# An antibody Fv against an HxlR family transcriptional regulator

This site on a bacterial HxlR family transcriptional regulator mixes hydrophobic helix surfaces with charged side chains of both signs. A binder has to cover the nonpolar patches while leaving the nearby charges either paired or exposed to water.

Target sequence: MSTHEKSGCPINLSLELVGDRWTLLIIRDLVFAGKRHFREFLQSDEGISSRTLAERLQTLQDEGILTRSDDPTHGLKTVYRLTEAGIDLLPVLATLGAWGSKHRKADDKLARIAEELTAGGEAALEQMKTALRAEHIV

Starting Fv: VH: QVQLVQSGAEVQKPGASVKVSCKASGYTFTMYVMNWVRQATGQGLEWMGWMLLKADLTGYAQKFQGRVTLTRNTSISTAYMELTSLRSEDTAVYYCATNPFFFFFSIRGFDYWGQGTLVTVSS VL: DIQLTQSPSSLSASVGDSVTITCRASQGIDFFLAWYQQRPGKVPEVLIYAADDLESGVPSRFSGSGSGTDFTLTISSLQPEDVATYYCQKNKFYDTTFGQGTRLEIK

Structure prediction before any mutation:
Amino acid sequence: MSTHEKSGCPINLSLELVGDRWTLLIIRDLVFAGKRHFREFLQSDEGISSRTLAERLQTLQDEGILTRSDDPTHGLKTVYRLTEAGIDLLPVLATLGAWGSKHRKADDKLARIAEELTAGGEAALEQMKTALRAEHIV
Amino acid sequence: QVQLVQSGAEVQKPGASVKVSCKASGYTFTMYVMNWVRQATGQGLEWMGWMLLKADLTGYAQKFQGRVTLTRNTSISTAYMELTSLRSEDTAVYYCATNPFFFFFSIRGFDYWGQGTLVTVSS
Amino acid sequence: DIQLTQSPSSLSASVGDSVTITCRASQGIDFFLAWYQQRPGKVPEVLIYAADDLESGVPSRFSGSGSGTDFTLTISSLQPEDVATYYCQKNKFYDTTFGQGTRLEIK
């Protein structure tokens, strides 16, 4: 198995995990849309395929960004939850959204929401992380 | 399906305290911000504070800072509002209200309200 | 703190009329404004959110407009069941304020 020569740059290392079309959208759905189940992620407006979603969820589990467990009320459905490393992507999503609202043609209301996510600074983001920990870290 | 059911009416004397409960059903209790709003007879709505039910996070309107305490018991899906040092102008209907959206910065307003709890403060 | 001032404080109109209620914010609040209806003896209900988005199940005769500091609620073709007090609400991150209300009656 050959290894790729890779930059040790932290930006590059991050892109090796989250630099595809879908990964940060899956994290967005976990953080902001309350999605926890495979079929919920499939319903995203961006239209991810079931094959791609399955592959990305597996990679995120393997990399310690997500955990999975069985739904205690439905033994046939898997529940996905963020880890601490996954929750640490919240500031990345907030900043990316604010950048997109400024430099891309975004829906006006969504752009304003994205900008408000960063307006409260580190204290507001830490409150949001506290809420995410309470939900996801069992 | 979402339902918020509040405790019954209360009569209190000036200087006492009151604690109103709000029991939630039909959604995951821990995924919502619970707000408390009061309305004196013939008056408008007055927001009192919020609580994130899954974590120890609260915020209070400045008018009520120091007199209101919001708590919860997640095992029974119930939120509480306690107001101390009661005065006659605290006579009002007290509502719990929430949005079933995932985080407390939802822009959709409060879609689900409890039925209200009348608190009367009189000598 | 941001204040919301509604105008008028009360109004009376006939079935079939079109009425407009305004809400002015003391500082800009972008589109973070909701409108509520409270019928006599009932709990408040959301009509409009995000300044102009109609809540599911609300009749289309209700509409909202505005951004920044000046907002309006319009009720076209008034019906008898529209007798209520109407409130605007700023709803932006942990910071919530209601307007003082506008009482609507049918004459």

The structures are all predictions, and every binding outcome is computed from their interfaces rather than measured. Binder residues carry H: for the heavy chain or L: for the light chain, and residues without a prefix belong to the target. Numbering runs sequentially along each chain and follows no antibody scheme.

In the starting design, phenylalanines of CDR-H3 rest against F32, G34 and L117, while CDR-H1 and CDR-H2 meet the helix running from Q127 to E135. The light chain supplies salt bridges: H:D-free of any heavy-chain help, L:D30 pairs with R112, L:D52 and L:D53 with K109, and L:K92 with E116. Each mutant is built on the current lead and compared with it.

## CDR-H1 at the edge of the site

What is modeled first is H:T30G, and it appears to enhance binding. The threonine has no steady contact, whereas the glycine backbone hydrogen-bonds to E135. The pose also shifts, bringing H:F29 against R36 and L:F31 against I113. Glycine's backbone freedom may allow this new fit. The mutant becomes the current lead.

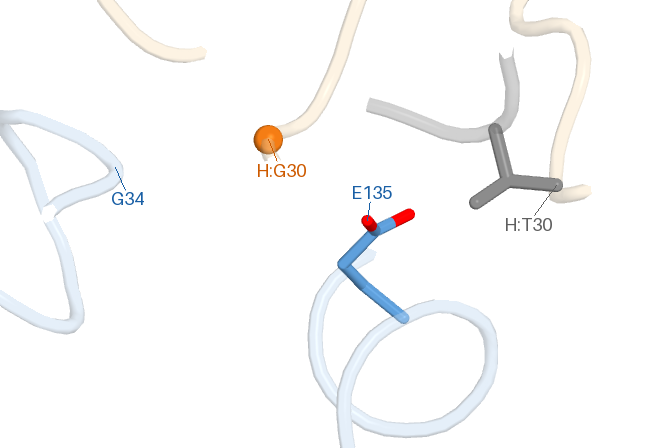
H:T30G near G34 and E135, with the old binder laid onto the new pose, the old side chain in gray, the new residue in orange and the target residues in blue. These views use one predicted model apiece and draw its polar contacts as dashes; the discussion ignores those that don't recur across predictions.

The H:F29S variant is predicted to gain affinity. The phenyl ring leaves R36, and the serine only brushes G34. Losing a contact does not explain a gain, though a large hydrophobic group may be a poor match for this polar loop. The serine is carried forward.

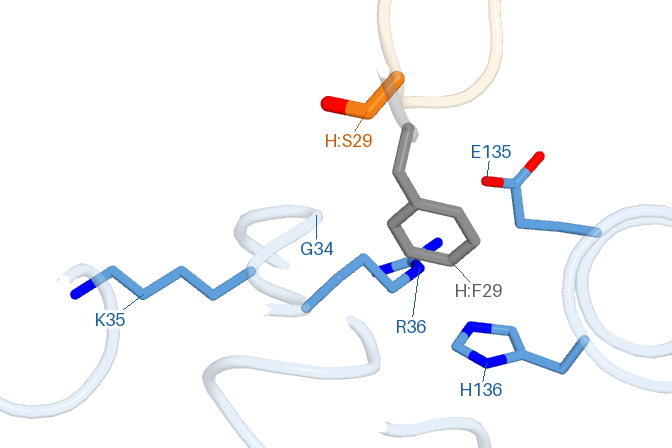
H:F29S with target residues G34, K35, R36, E135 and H136.

Bearing H:M31L/H:F105N, the binder is expected to bind with about unchanged strength. Leucine keeps the methionine's contact with A131 but not with E135. Asparagine only grazes F32 and A33, where the phenylalanine lies against A33. Neither lost contact seems decisive in this setting, and the current lead stays as it is.

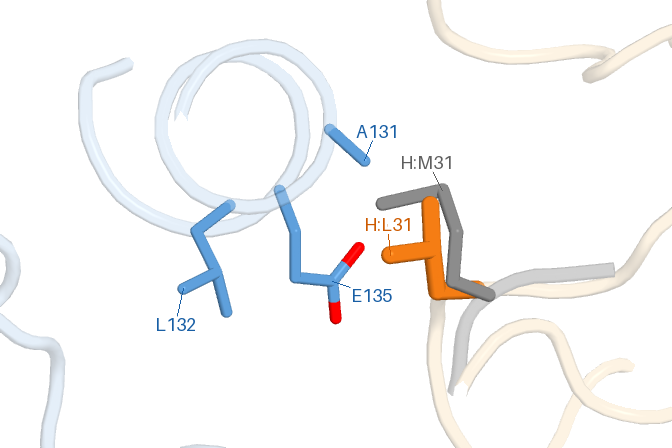
H:M31L beside target residues A131, L132 and E135.

## The CDR-H3 aromatics and the flanking loops

The next mutant, H:F101W/H:F102Y/L:F93L, appears in the model to enhance binding. H:W101 keeps M128 and A131 and extends to L132. H:Y102 gives up L132, keeps F32 and adds A33, G34 and E135, with a hydrogen bond to the glutamate. L:L93 touches E116 as the phenylalanine does. Elsewhere, H:F104 gains contact with R28 and a main-chain hydrogen bond with F32, while H:K54 loses a salt bridge to E135.

The broader aromatic coverage and new hydrogen bonds plausibly account for the gain, but this mutant cannot separate the three mutations. All are kept.

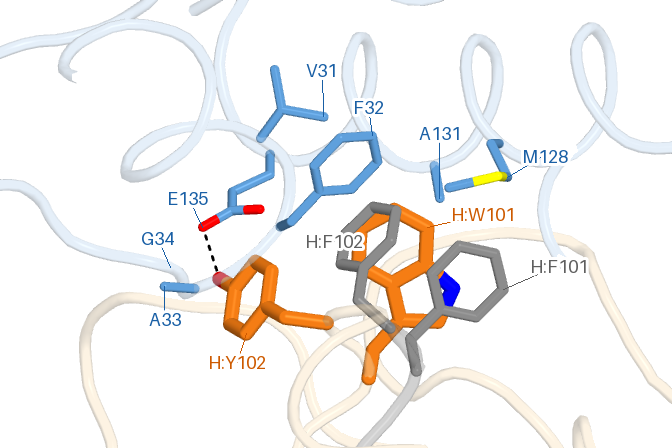
H:F101W and H:F102Y among target residues F32, A33, G34, M128, A131 and E135.

The H:A55F variant suffers a large loss of predicted affinity. The alanine sits just within reach of A131 and A134, and with phenylalanine there the binder can no longer be placed reliably on the target. There are no new contacts to interpret, but the ring probably lacks room against this helix. The alanine stays.

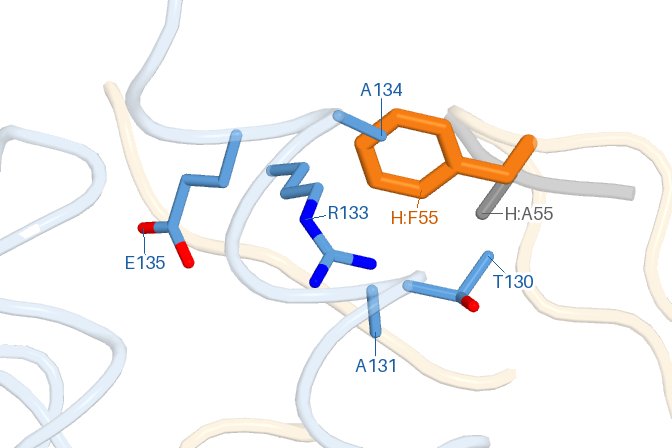
H:A55F laid onto the earlier design's pose, beside target residues T130, A131, R133, A134 and E135.

With L:F31Q/L:F32K, the binder is predicted to bind far less strongly. In the current lead, L:F31 lies against K109 and R112, and L:F32 against E116. The mutant has no dependable pose, even though a lysine might look like a good partner for E116. Aromatic rings can cover the hydrocarbon stems of charged side chains, and losing that cover may be the cost, although the two mutations are not tested apart. Both rings are retained.

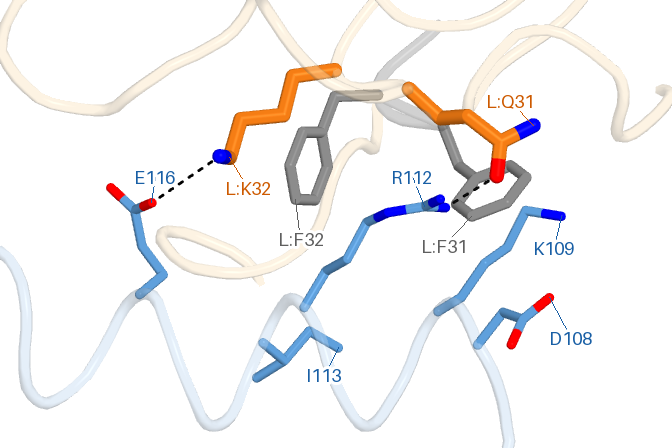
L:F31Q/L:F32K with target residues D108, K109, R112, I113 and E116.

Modeled next is H:F103W/H:S106I, which appears to strengthen binding. Tryptophan preserves the main-chain hydrogen bond with F32 and the contacts with F32, I113, E116 and L117. It also reaches M128 and hydrogen-bonds to the backbone of I113, as an indole NH can and a phenyl ring cannot. H:I106 makes glancing contact with I113, where serine has no steady partner, and H:T28 settles against the target's H74. The contacts point to the tryptophan without isolating it, and both mutations enter the current lead.

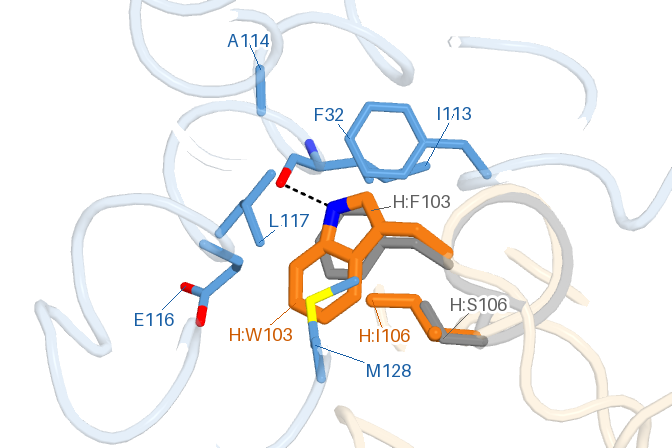
H:F103W/H:S106I with target residues F32, I113, E116, L117 and M128.

## The center of the interface and its polar rim

The H:Y102F/L:D30G variant is computed to lose affinity. Without its hydroxyl, the H:102 ring keeps A33 and G34 but loses F32 and E135, including the hydrogen bond. Glycine at L:30 removes the salt bridge to R112, along with a close approach between like charges at E116. L:F32 picks up I113, and H:T28 leaves H74. Either mutation could be responsible, and neither is adopted.

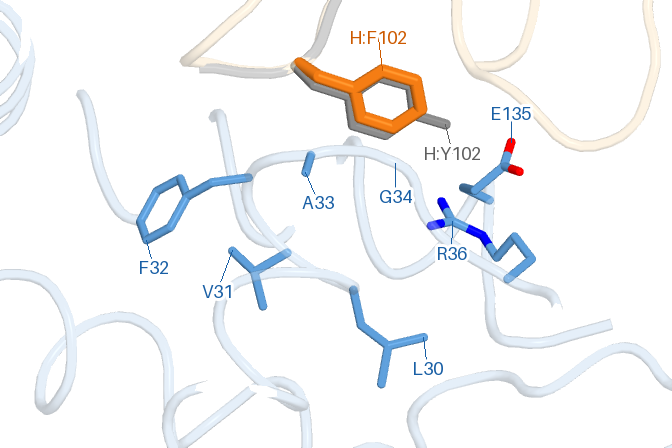
H:Y102F facing target residues F32, A33, G34, R36 and E135.

Carrying H:S29E/L:D30S, the binder is expected to bind more strongly. Serine at H:29 only skims R36, H37, D71, T73 and H74. The longer glutamate rests against the target's H37 and hydrogen-bonds to it, despite coming near the negative charge of D71. L:S30 sheds both the R112 salt bridge and the likely repulsion from E116, and the contact of H:T28 with H74 is lost.

Both mutations are kept. Their separate shares are unknown, but the R112 salt bridge is evidently not essential in the model.

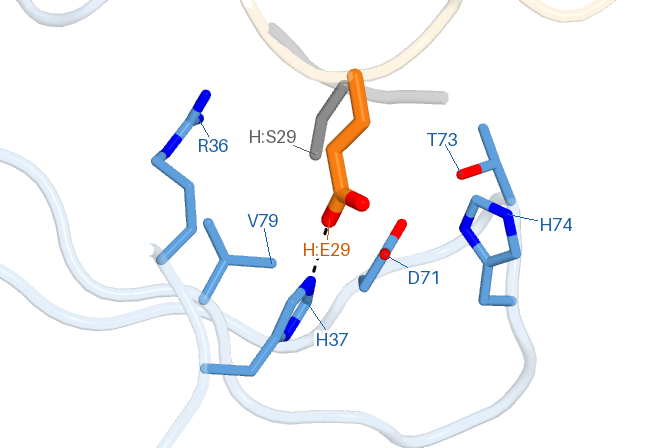
H:S29E among target residues R36, H37, D71, T73, H74 and V79.

What is modeled in this case is H:M31L/H:M34I/H:W103L, and it appears to impair binding. H:L31 touches A131 and E135 as methionine does, and neither residue at H:34 has a steady target contact. H:L103 keeps the main-chain bond with F32 but loses E116, M128 and the hydrogen bond to I113. H:E29 also loses its packing against H37, while L:F32 gains I113. The smaller side chain at H:103 is the likeliest cause, though an indirect effect from H:34 is possible. The mutant is set aside.

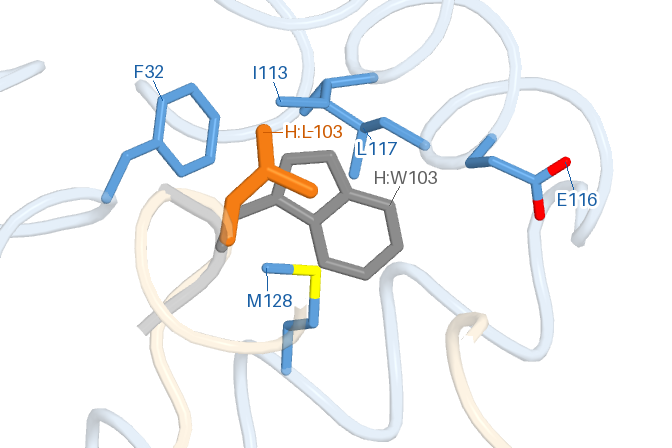
H:W103L with target residues F32, I113, E116, L117 and M128.

The H:Y102F variant, this time with no accompanying mutation, shows a large drop in predicted affinity. The ring again holds only A33 and G34, losing F32 and the hydrogen bond to E135. H:M31 also slips from E135 and H:E29 loses its packing against H37, although H:L52 gains A131. Since the mutation removes only a hydroxyl, that group probably both anchors E135 and helps seat the neighboring loop. The tyrosine stays.

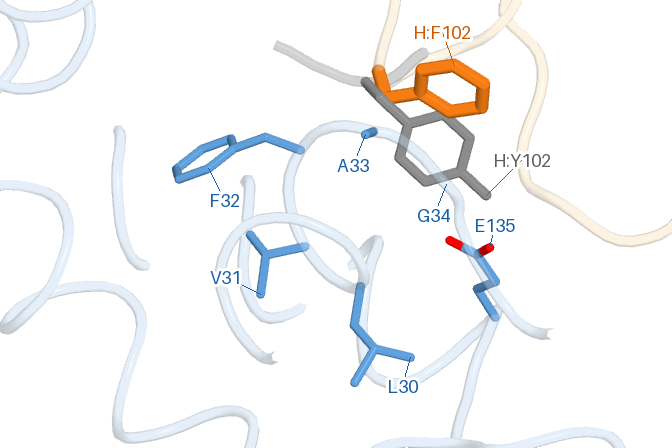
H:Y102F beside target residues L30, V31, F32, A33, G34 and E135.

## The surfaces around H37 and E116

Bearing H:E29I, the binder is predicted to bind less strongly. Isoleucine lies against D71 and V79 and removes the like-charge pairing, but it gives up H37 and its hydrogen bond. H:L57 also loses T130. Together with the earlier gain on replacing phenylalanine with serine, this suggests that H:29 suits a polar side chain better than a hydrophobic one. The glutamate is retained.

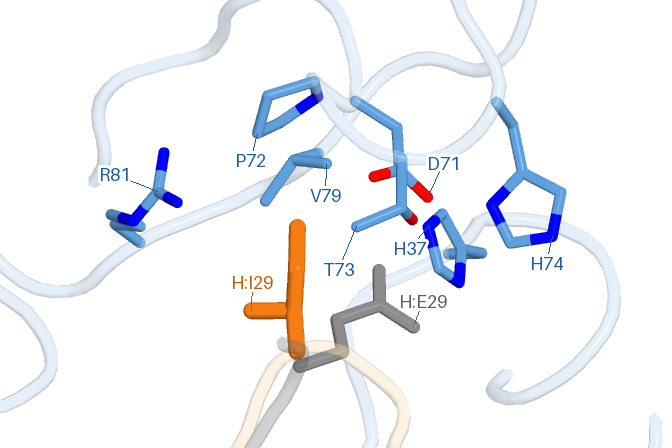
H:E29I among target residues H37, D71, T73, H74, V79 and R81.

The combination H:E29S/H:W103L/L:K92S appears, as modeled, to weaken binding. H:S29 keeps only a faint contact with H37. H:L103 loses E116, M128 and the hydrogen bonds to both F32 and I113, while L:S92 gives up the salt bridge to E116. H:W101 also leaves L132, and L:F32 gains I113. With so much changing together, no single mutation can be blamed, and the current lead stands.

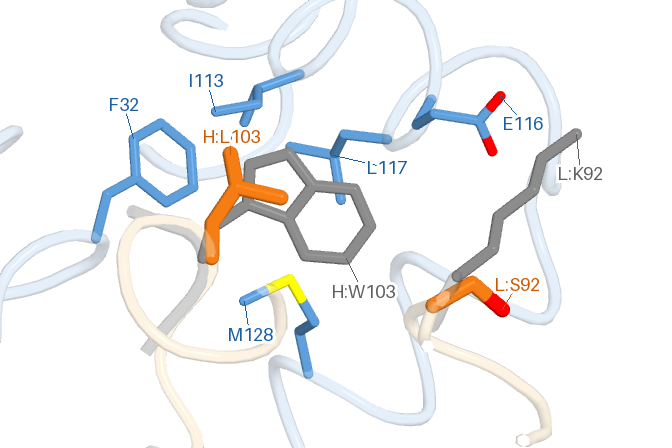
H:W103L and L:K92S with target residues F32, I113, E116, L117 and M128.

The H:N99R/L:K92S variant is predicted to keep roughly the same affinity. Neither residue at H:99 contacts the target steadily, and serine at L:92 again abandons E116. L:F32 gains I113, and H:E29 is no longer close to D71. The E116 salt bridge therefore looks dispensable, unless these shifts or the arginine offset its loss. The mutations are not carried forward.

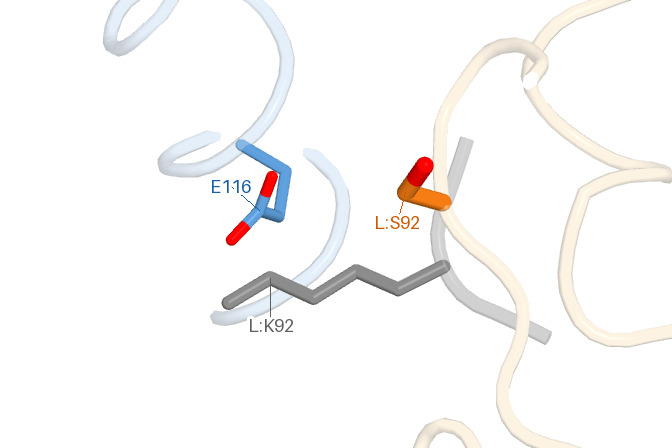
L:K92S beside target residue E116.

## The interface as a whole

The best design is the lead produced by H:S29E/L:D30S. It differs from the start by H:F29E/H:T30G/H:F101W/H:F102Y/H:F103W/H:S106I and L:D30S/L:F93L. Its predicted binding is far better than that of the starting Fv, and its interface is modeled with confidence.

Final Fv: VH: QVQLVQSGAEVQKPGASVKVSCKASGYTEGMYVMNWVRQATGQGLEWMGWMLLKADLTGYAQKFQGRVTLTRNTSISTAYMELTSLRSEDTAVYYCATNPWYWFFIIRGFDYWGQGTLVTVSS VL: DIQLTQSPSSLSASVGDSVTITCRASQGISFFLAWYQQRPGKVPEVLIYAADDLESGVPSRFSGSGSGTDFTLTISSLQPEDVATYYCQKNKLYDTTFGQGTRLEIK

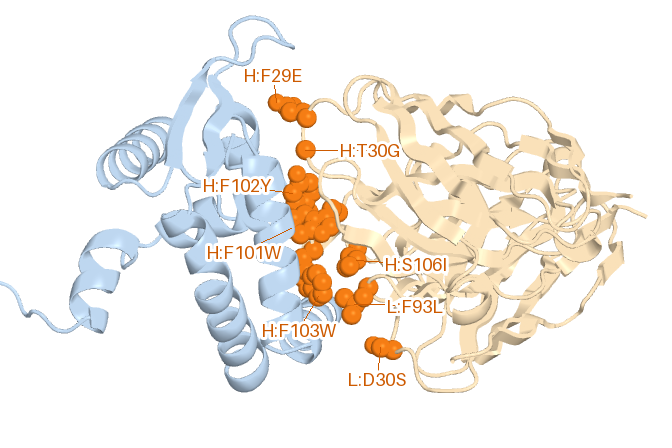
The whole final complex, with the target in pale blue, the binder in pale orange and the side chains that differ from the start as orange spheres.

The predictions favor an aromatic CDR-H3 spread over F32, I113, L117, M128 and L132, with main-chain hydrogen bonds to F32 from H:103 and H:104. The clearest preference is for tyrosine at H:102, hydrogen-bonded to E135. Tryptophans at H:101 and H:103 also look favorable, though that evidence comes only from combined mutations.

Around this center, the models favor glycine at H:30 and a polar residue able to reach H37 from H:29. They support keeping H:55 small and retaining the aromatic pair at L:31 and L:32. The salt bridges from L:30 and L:92 appear negotiable, while those from L:D52 and L:D53 to K109 persist but are untested. The changes predicted to cost most are removing the H:102 hydroxyl, putting a bulky ring at H:55 and replacing both CDR-L1 rings with polar side chains.